# Fitting a minibinder to a bacterial endonuclease/exonuclease/phosphatase domain

A tryptophan on a helix offers a broad aromatic surface beside the strands of this binding site. The target is a bacterial endonuclease/exonuclease/phosphatase domain-containing protein, and its partner was an 87-residue minibinder. Every structure and binding effect described here was predicted by computation, not measured.

Target sequence: MKIASFNINGIKARTPALLEWLKEAKPDVALLQEIKSVDEAFPREIFEELGYNVETHGQKSFNGVAILSKYPLREIERGLPGDKSDEQARWIEATICLPHEIKICCLYLPNGNPLPGPKYDYKLEWMDRLYNRAKELISSEKPSLMAGDFNIIPQAEDAASPKTG

Starting binder: MRFDDRDVTSADGRITIRVTEFEDDDGRVPELLATVRDEDGRSIFLMIFFSKSDEFADRLRGLFSNIDPRVVETPAGLRIAEFEFDL

In the starting model, binder strand 4 formed backbone hydrogen bonds with target S144, M146 and G148, while strand 6 paired with target M1, I3 and S5. Binder T74 and I80 rested against the target's tryptophan, W21, and binder F50 met L137 and I138 on another target helix.

Each trial edited the best binder so far, called the working design, and was judged against it.

## The paired strands and a neighbouring loop

Trial 1, E31R/S43V/F50M, was predicted to be tolerated, with no clear gain. On strand 4, F50 had packed against target L137, I138, S144 and M146, whereas methionine kept only the I138 contact and the backbone bond to S144. Binder R31 grazed target P162, and V43 brushed the target loop around I153. Gains and losses may have cancelled, and the starting design stayed.

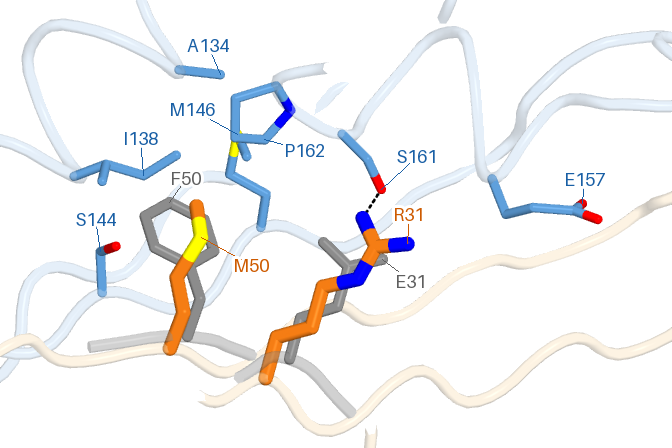
F50M and E31R, with old side chains gray, new ones orange, and target residues including I138, M146 and P162 blue. In every panel, a dashed line is a polar contact in that particular model; only those that persist from model to model count as bonds in the text.

In trial 2, F49V/L78Y/E82I was strongly disfavored by the calculation. Binder F49 had covered target P143, S144 and L145. On strand 6, L78 had nestled among target I8, R14 and A17, while E82 made only glancing contacts. The edited binder could not be placed reliably, so neither a mechanism nor a single culprit could be identified.

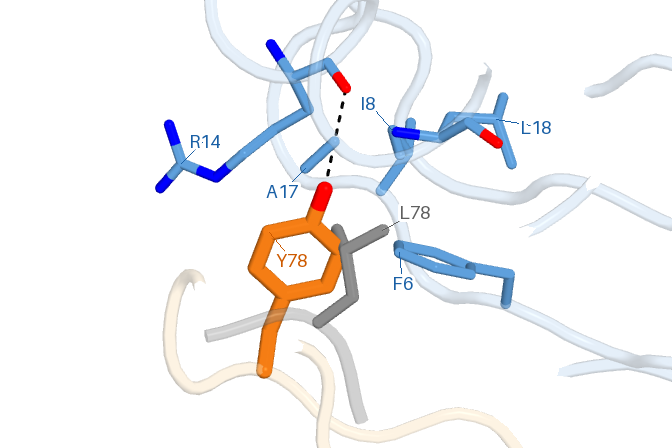
L78Y with target F6, I8, R14, A17 and L18.

Trial 3 tested S53K, which was predicted to be harmless but was not kept. Both serine and lysine at this loop position only skimmed target E141. Opposite charges can attract, but no salt bridge appeared, perhaps because a flexible lysine at the rim is well served by water.

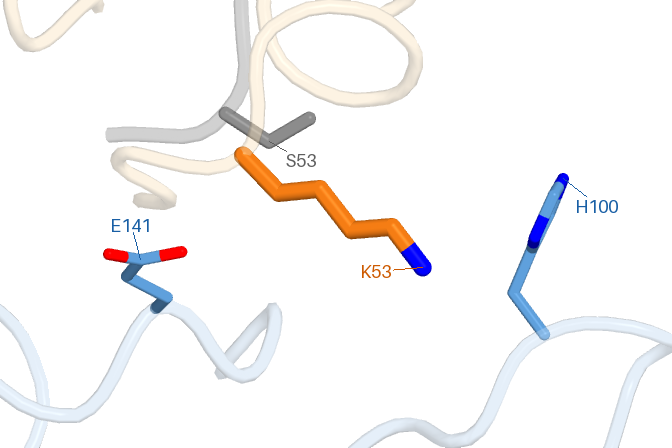
S53K with target H100 and E141.

For F85W, in trial 4, the predicted effect was strongly negative. On strand 6, F85 had packed against target M1 and I3 and shared a backbone hydrogen bond with M1. With tryptophan, no dependable arrangement of the complex emerged. The larger ring may not have fitted where the strands paired.

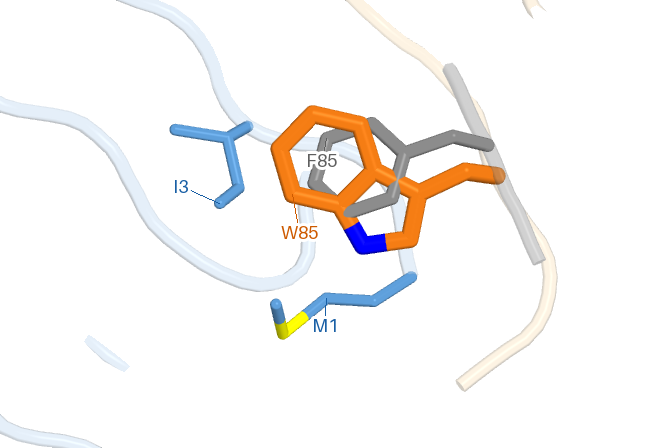
F85W with target M1 and I3.

## Along strand 4

Trial 5 took S43V alone, and it was predicted to be advantageous. Serine had made no lasting target contact, and valine only brushed target I152. So light a touch explains little, although valine's β-branched shape suits strands and may have steadied this one. S43V entered the working design.

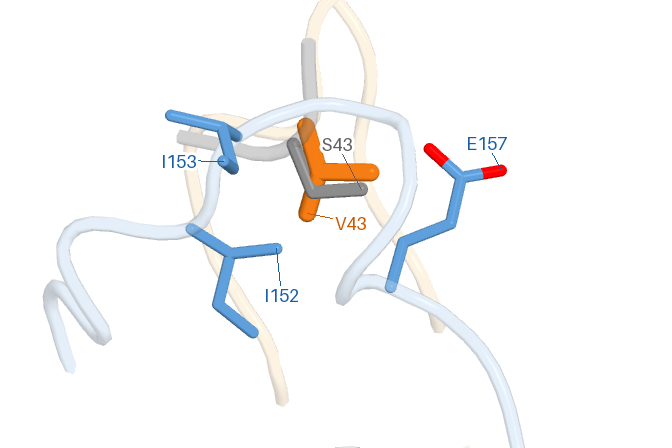
S43V with target I152, I153 and E157.

The calculation disfavored R37Q/I44M/E84L in trial 6. On strand 3, glutamine gave up the salt bridge between binder R37 and target E157. Binder M44 remained in loose contact, and L84 lay against target K2 as glutamate had, but without a complementary charge. Weaker electrostatic attraction is a plausible cause, though no edit was isolated.

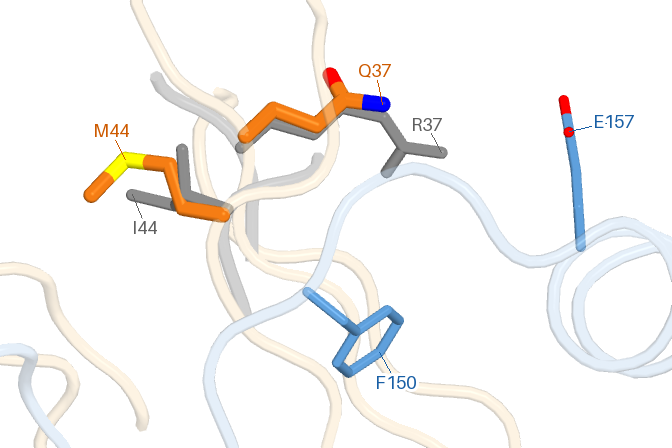
I44M and R37Q with target F150 and E157.

Trial 7, F50L, was predicted to be very damaging. Leucine kept the backbone bond to target S144 and touched A134 and I138, but lost the ring's packing against L137, S144 and M146. Neighbouring binder F49 also lost contact with target I102, P143 and S144, suggesting that the smaller, branched side chain changed how this stretch of strand sat.

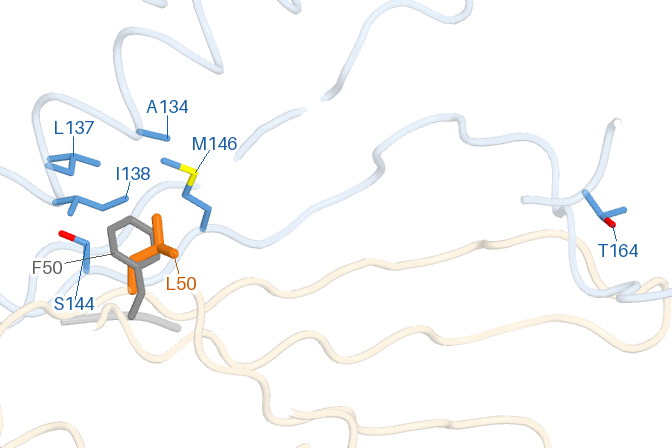
F50L with target A134, L137, I138, S144 and M146.

In trial 8, the predicted effect of I48M was neutral. Methionine preserved the backbone bond to target M146 and added packing against M146 and F150, while binder K52 slipped away from target E141. Extra contact need not be a gain, possibly because ordering a flexible side chain has a cost. I48 stayed.

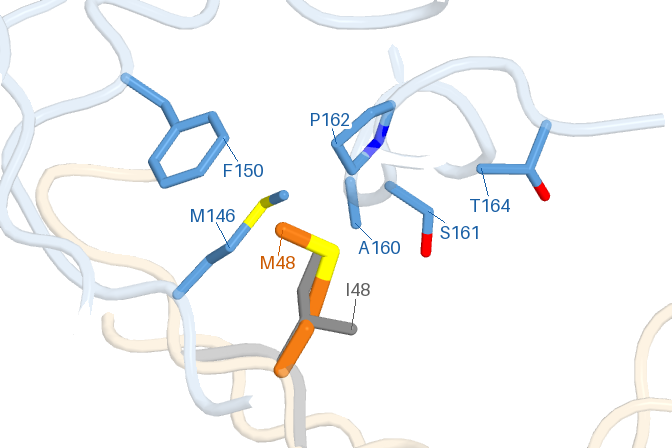
I48M with target residues including M146 and F150.

Trial 9 introduced F45H, which was predicted to be helpful. Phenylalanine had occupied a largely polar patch formed by target S5, F6, N7, G148 and D149. Histidine retained most of that packing and added hydrogen bonds to target S5, Q33 and the G148 backbone. A flat ring bearing nitrogens probably suited these surroundings better than a pure hydrocarbon. F45H joined S43V in the working design.

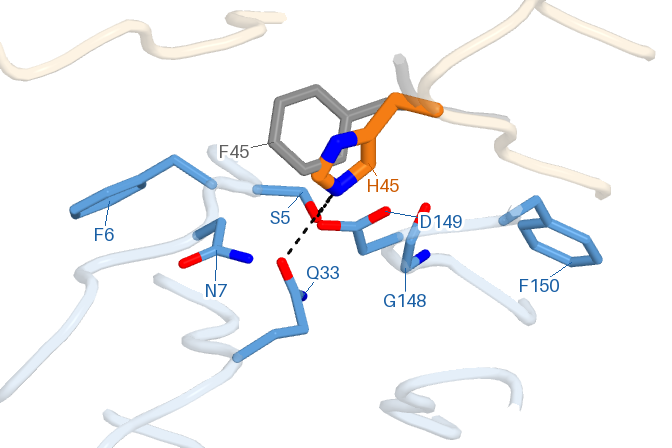
F45H with target S5, F6, N7, Q33, G148 and D149.

## The flanking helices and the P143 loop

V72R, in trial 10, was predicted to be harmful. On strand 5, valine had only grazed target W21, whereas arginine lay against the ring and formed a salt bridge with target E24. These attractive-looking contacts did not explain the result, and the edit was dropped.

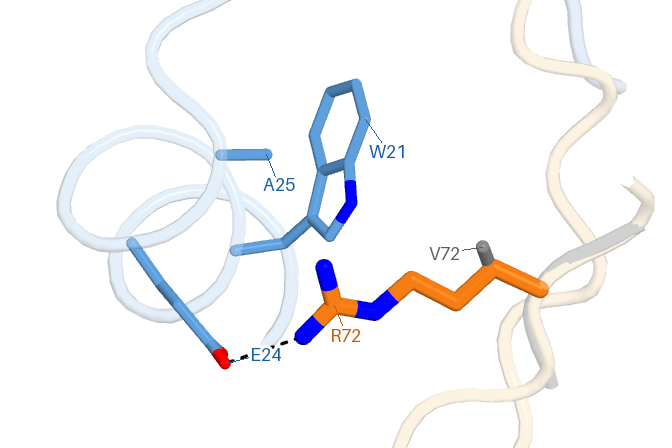
V72R with target W21, E24 and A25.

Trial 11 combined F56Y/V72R/A76E, and the calculation strongly disfavored it. On binder helix 1, Y56 added target H100 and I102 to the existing P143 contact. Binder loop residue E76 stayed against target A17 and gained a backbone hydrogen bond to R14, while R72 merely skimmed target W21. Binder S51 lost its hydrogen bond to the target E141 backbone. V72R was suspect from the previous trial, but the blame could not be apportioned.

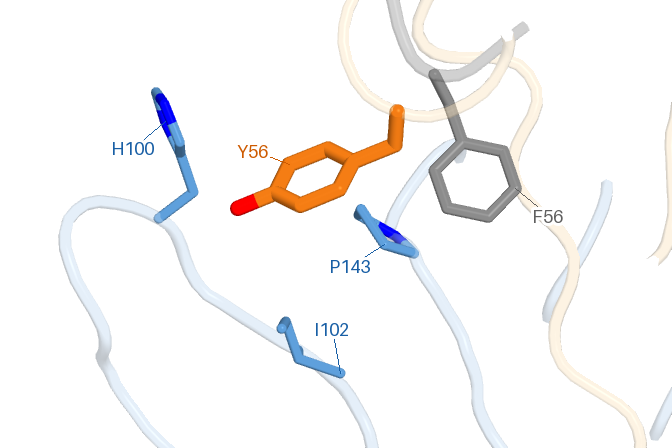
F56Y with target H100, I102 and P143.

Trial 12 made F50M on its own, with a strongly negative predicted effect. Methionine held on to target I138 and M146 and remained hydrogen-bonded to S144, but no longer packed against L137 or S144. As with leucine, binder F49 lost target I102 and P143. In this background, the ring seemed to help seat its neighbour.

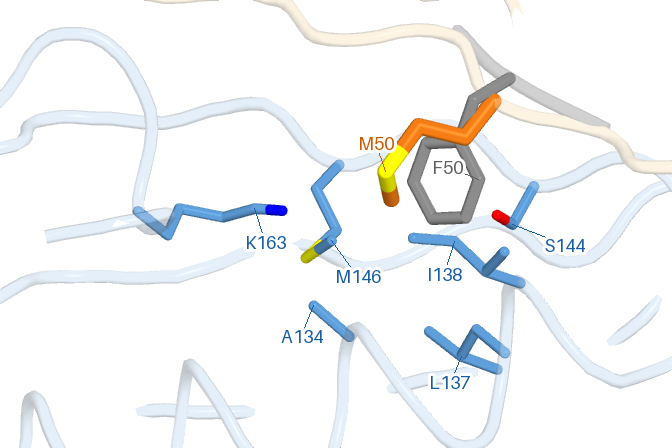
F50M with target A134, L137, I138, S144 and M146.

In trial 13, V29A/S53D/F56L was predicted to be highly damaging. Shortening binder loop residue V29 removed its contact with target I138. Binder D53 brushed target H100 instead of E141, and L56 still met target P143. Elsewhere, binder F49 lost target P143 and S144, and F50 lost target L137. Trimming hydrophobic side chains around strand 4 may have loosened it, though the edits were not separated.

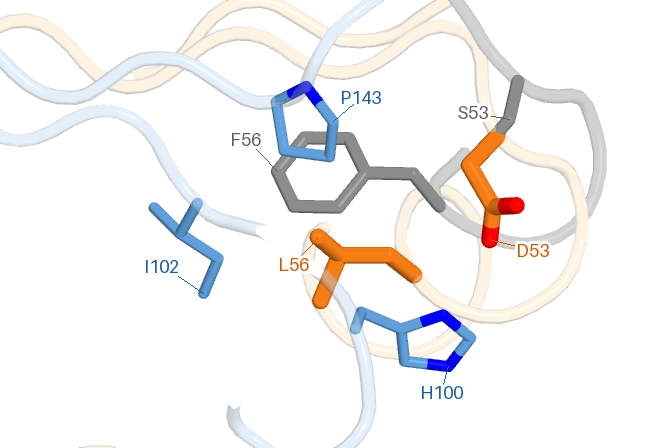
F56L and S53D with target H100, I102 and P143, the old binder laid onto the new pose.

Trial 14, D4R/F50M/F83Y, was favored by the calculation. This time M50 reached target L137 as well as I138 and M146. Binder position 4, on strand 1, had no steady target contact before or after, and Y83 kept the backbone bond to target I3. At target I138, binder E31 took over from F22 and V29.

Retaining L137 may have mattered, but methionine had lacked that contact in the tolerated first trial too. The effect of F50M apparently depended on its companions, and no single edit could be credited. All three entered the working design.

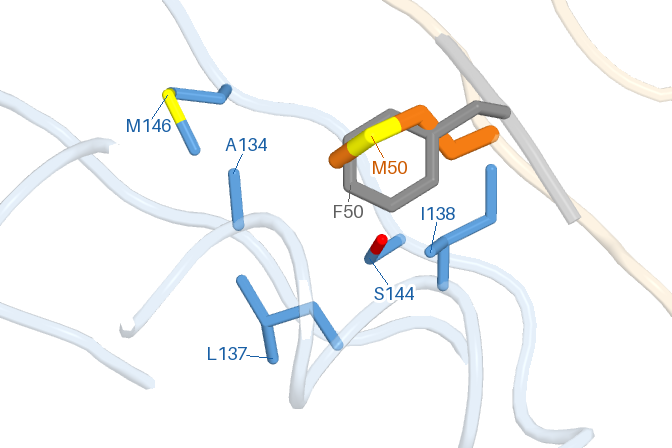
F50M with target A134, L137, I138, S144 and M146.

## Around target F150 and W21

For L46A/L60I/R79P, in trial 15, the predicted effect was negative. Binder A46 kept the backbone bond to target G148 and the packing against F150, while position 60, on helix 1, stayed clear of the target. P79, like arginine before it, grazed target F6. Proline lacks a backbone NH and may have distorted strand 6, consistent with binder L78 losing target I8 and T74 losing target W21.

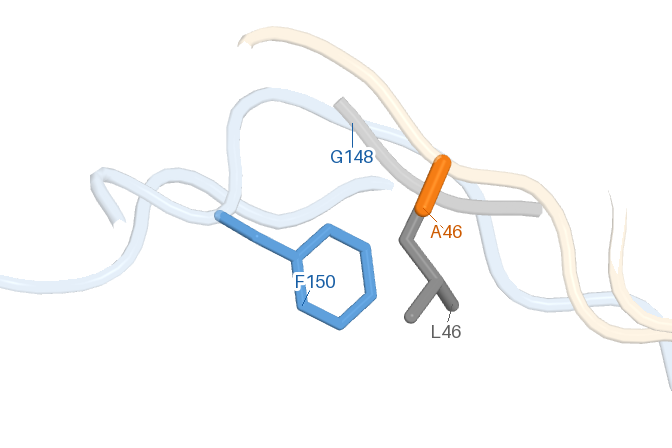
L46A with target G148 and F150.

Trial 16, I44F, was predicted to be very harmful. Both residues made the same backbone hydrogen bond to target F150, and the only contact lost was between binder E31 and target I138. That hardly explains so large an effect, although giving up a β-branched residue may have unsettled strand 4.

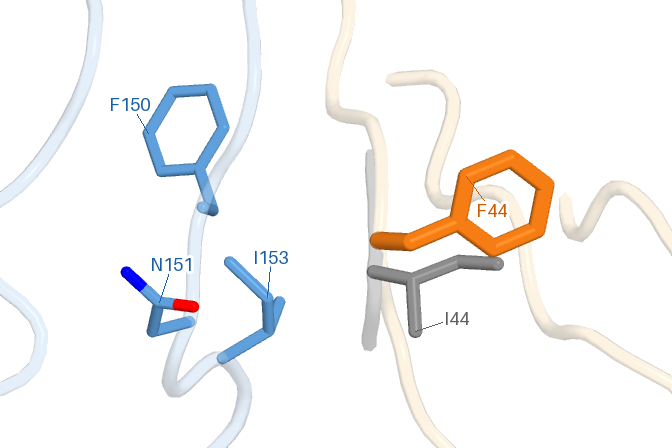
I44F with target F150, N151 and I153.

Trial 17 isolated L46A, which was predicted to be tolerated but was not adopted. Alanine preserved the backbone bond to target G148 and the contact with F150, so leucine's bulk seemed dispensable. This pointed to L60I, R79P or the combination as the trouble in trial 15. Binder E31 again lost target I138, here without an evident penalty.

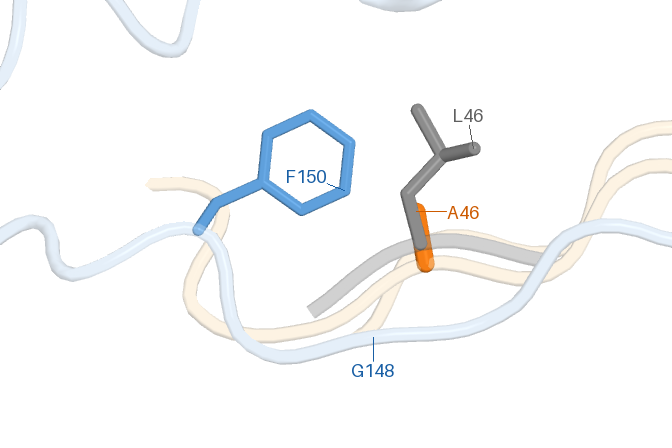
L46A with target G148 and F150.

Trial 18 applied V72R to the updated working design, and it was strongly disfavored by the calculation. Valine had no lasting target contact here, and arginine only brushed target W21. Binder H45 lost its packing against target D149, while binder E55 gained a hydrogen bond to target H100. The local contacts offered no clear cause, but valine may have been supporting the binder's own sheet.

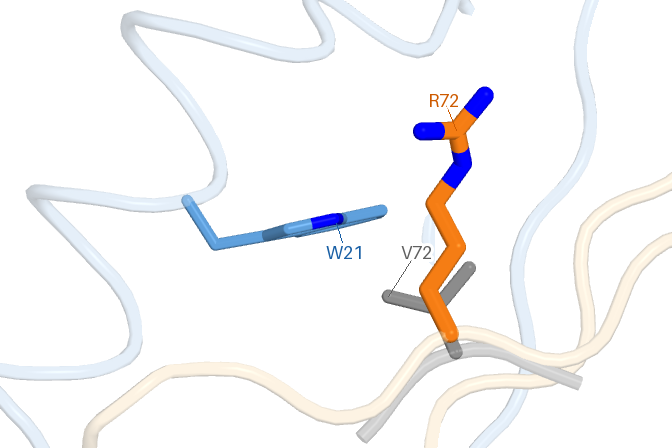
V72R with target W21.

## What this target wants from a binder

The best design came from trial 14 and carried D4R/S43V/F45H/F50M/F83Y. The calculation favored it greatly over the start and modelled its interface with confidence.

Final binder: MRFRDRDVTSADGRITIRVTEFEDDDGRVPELLATVRDEDGRVIHLMIFMSKSDEFADRLRGLFSNIDPRVVETPAGLRIAEYEFDL

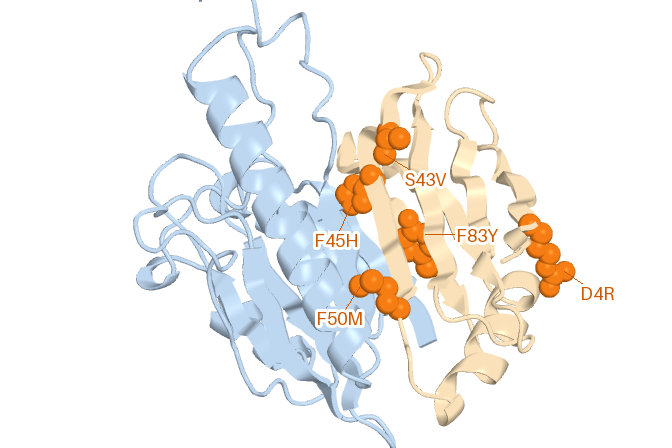
The whole final complex, with the target pale blue, the binder pale orange and side chains that differ from the start as orange spheres.

The predictions favor a binder built on paired strands. Binder positions 44, 46, 48 and 50 bonded to the backbone of target F150, G148, M146 and S144, and positions 81, 83 and 85 to target S5, I3 and M1. Hydrophobic side chains filled in around them, with binder M47 and F49 against target L145, F56 against target P143, L78 against target I8 and A17, and I80 against target F6 and W21.

On the binder, the predictions favor β-branched residues at 43, 44 and 72, and phenylalanine over tryptophan at 85. At 45 they prefer the polar ring of histidine, although of its new hydrogen bonds only that to target G148 persisted in the final model. Position 50 appears to suit a hydrophobic side chain spanning target L137, I138 and M146, either phenylalanine or, alongside D4R/F83Y, methionine. Positions 46, 48 and 53 tolerated the single edits tried.

The predictions argue against V72R, I44F, F85W, F50L and unaccompanied F50M. More tentatively, since these came in groups, they discourage proline in strand 6, removing the R37 salt bridge, and shrinking V29, F49 or F56.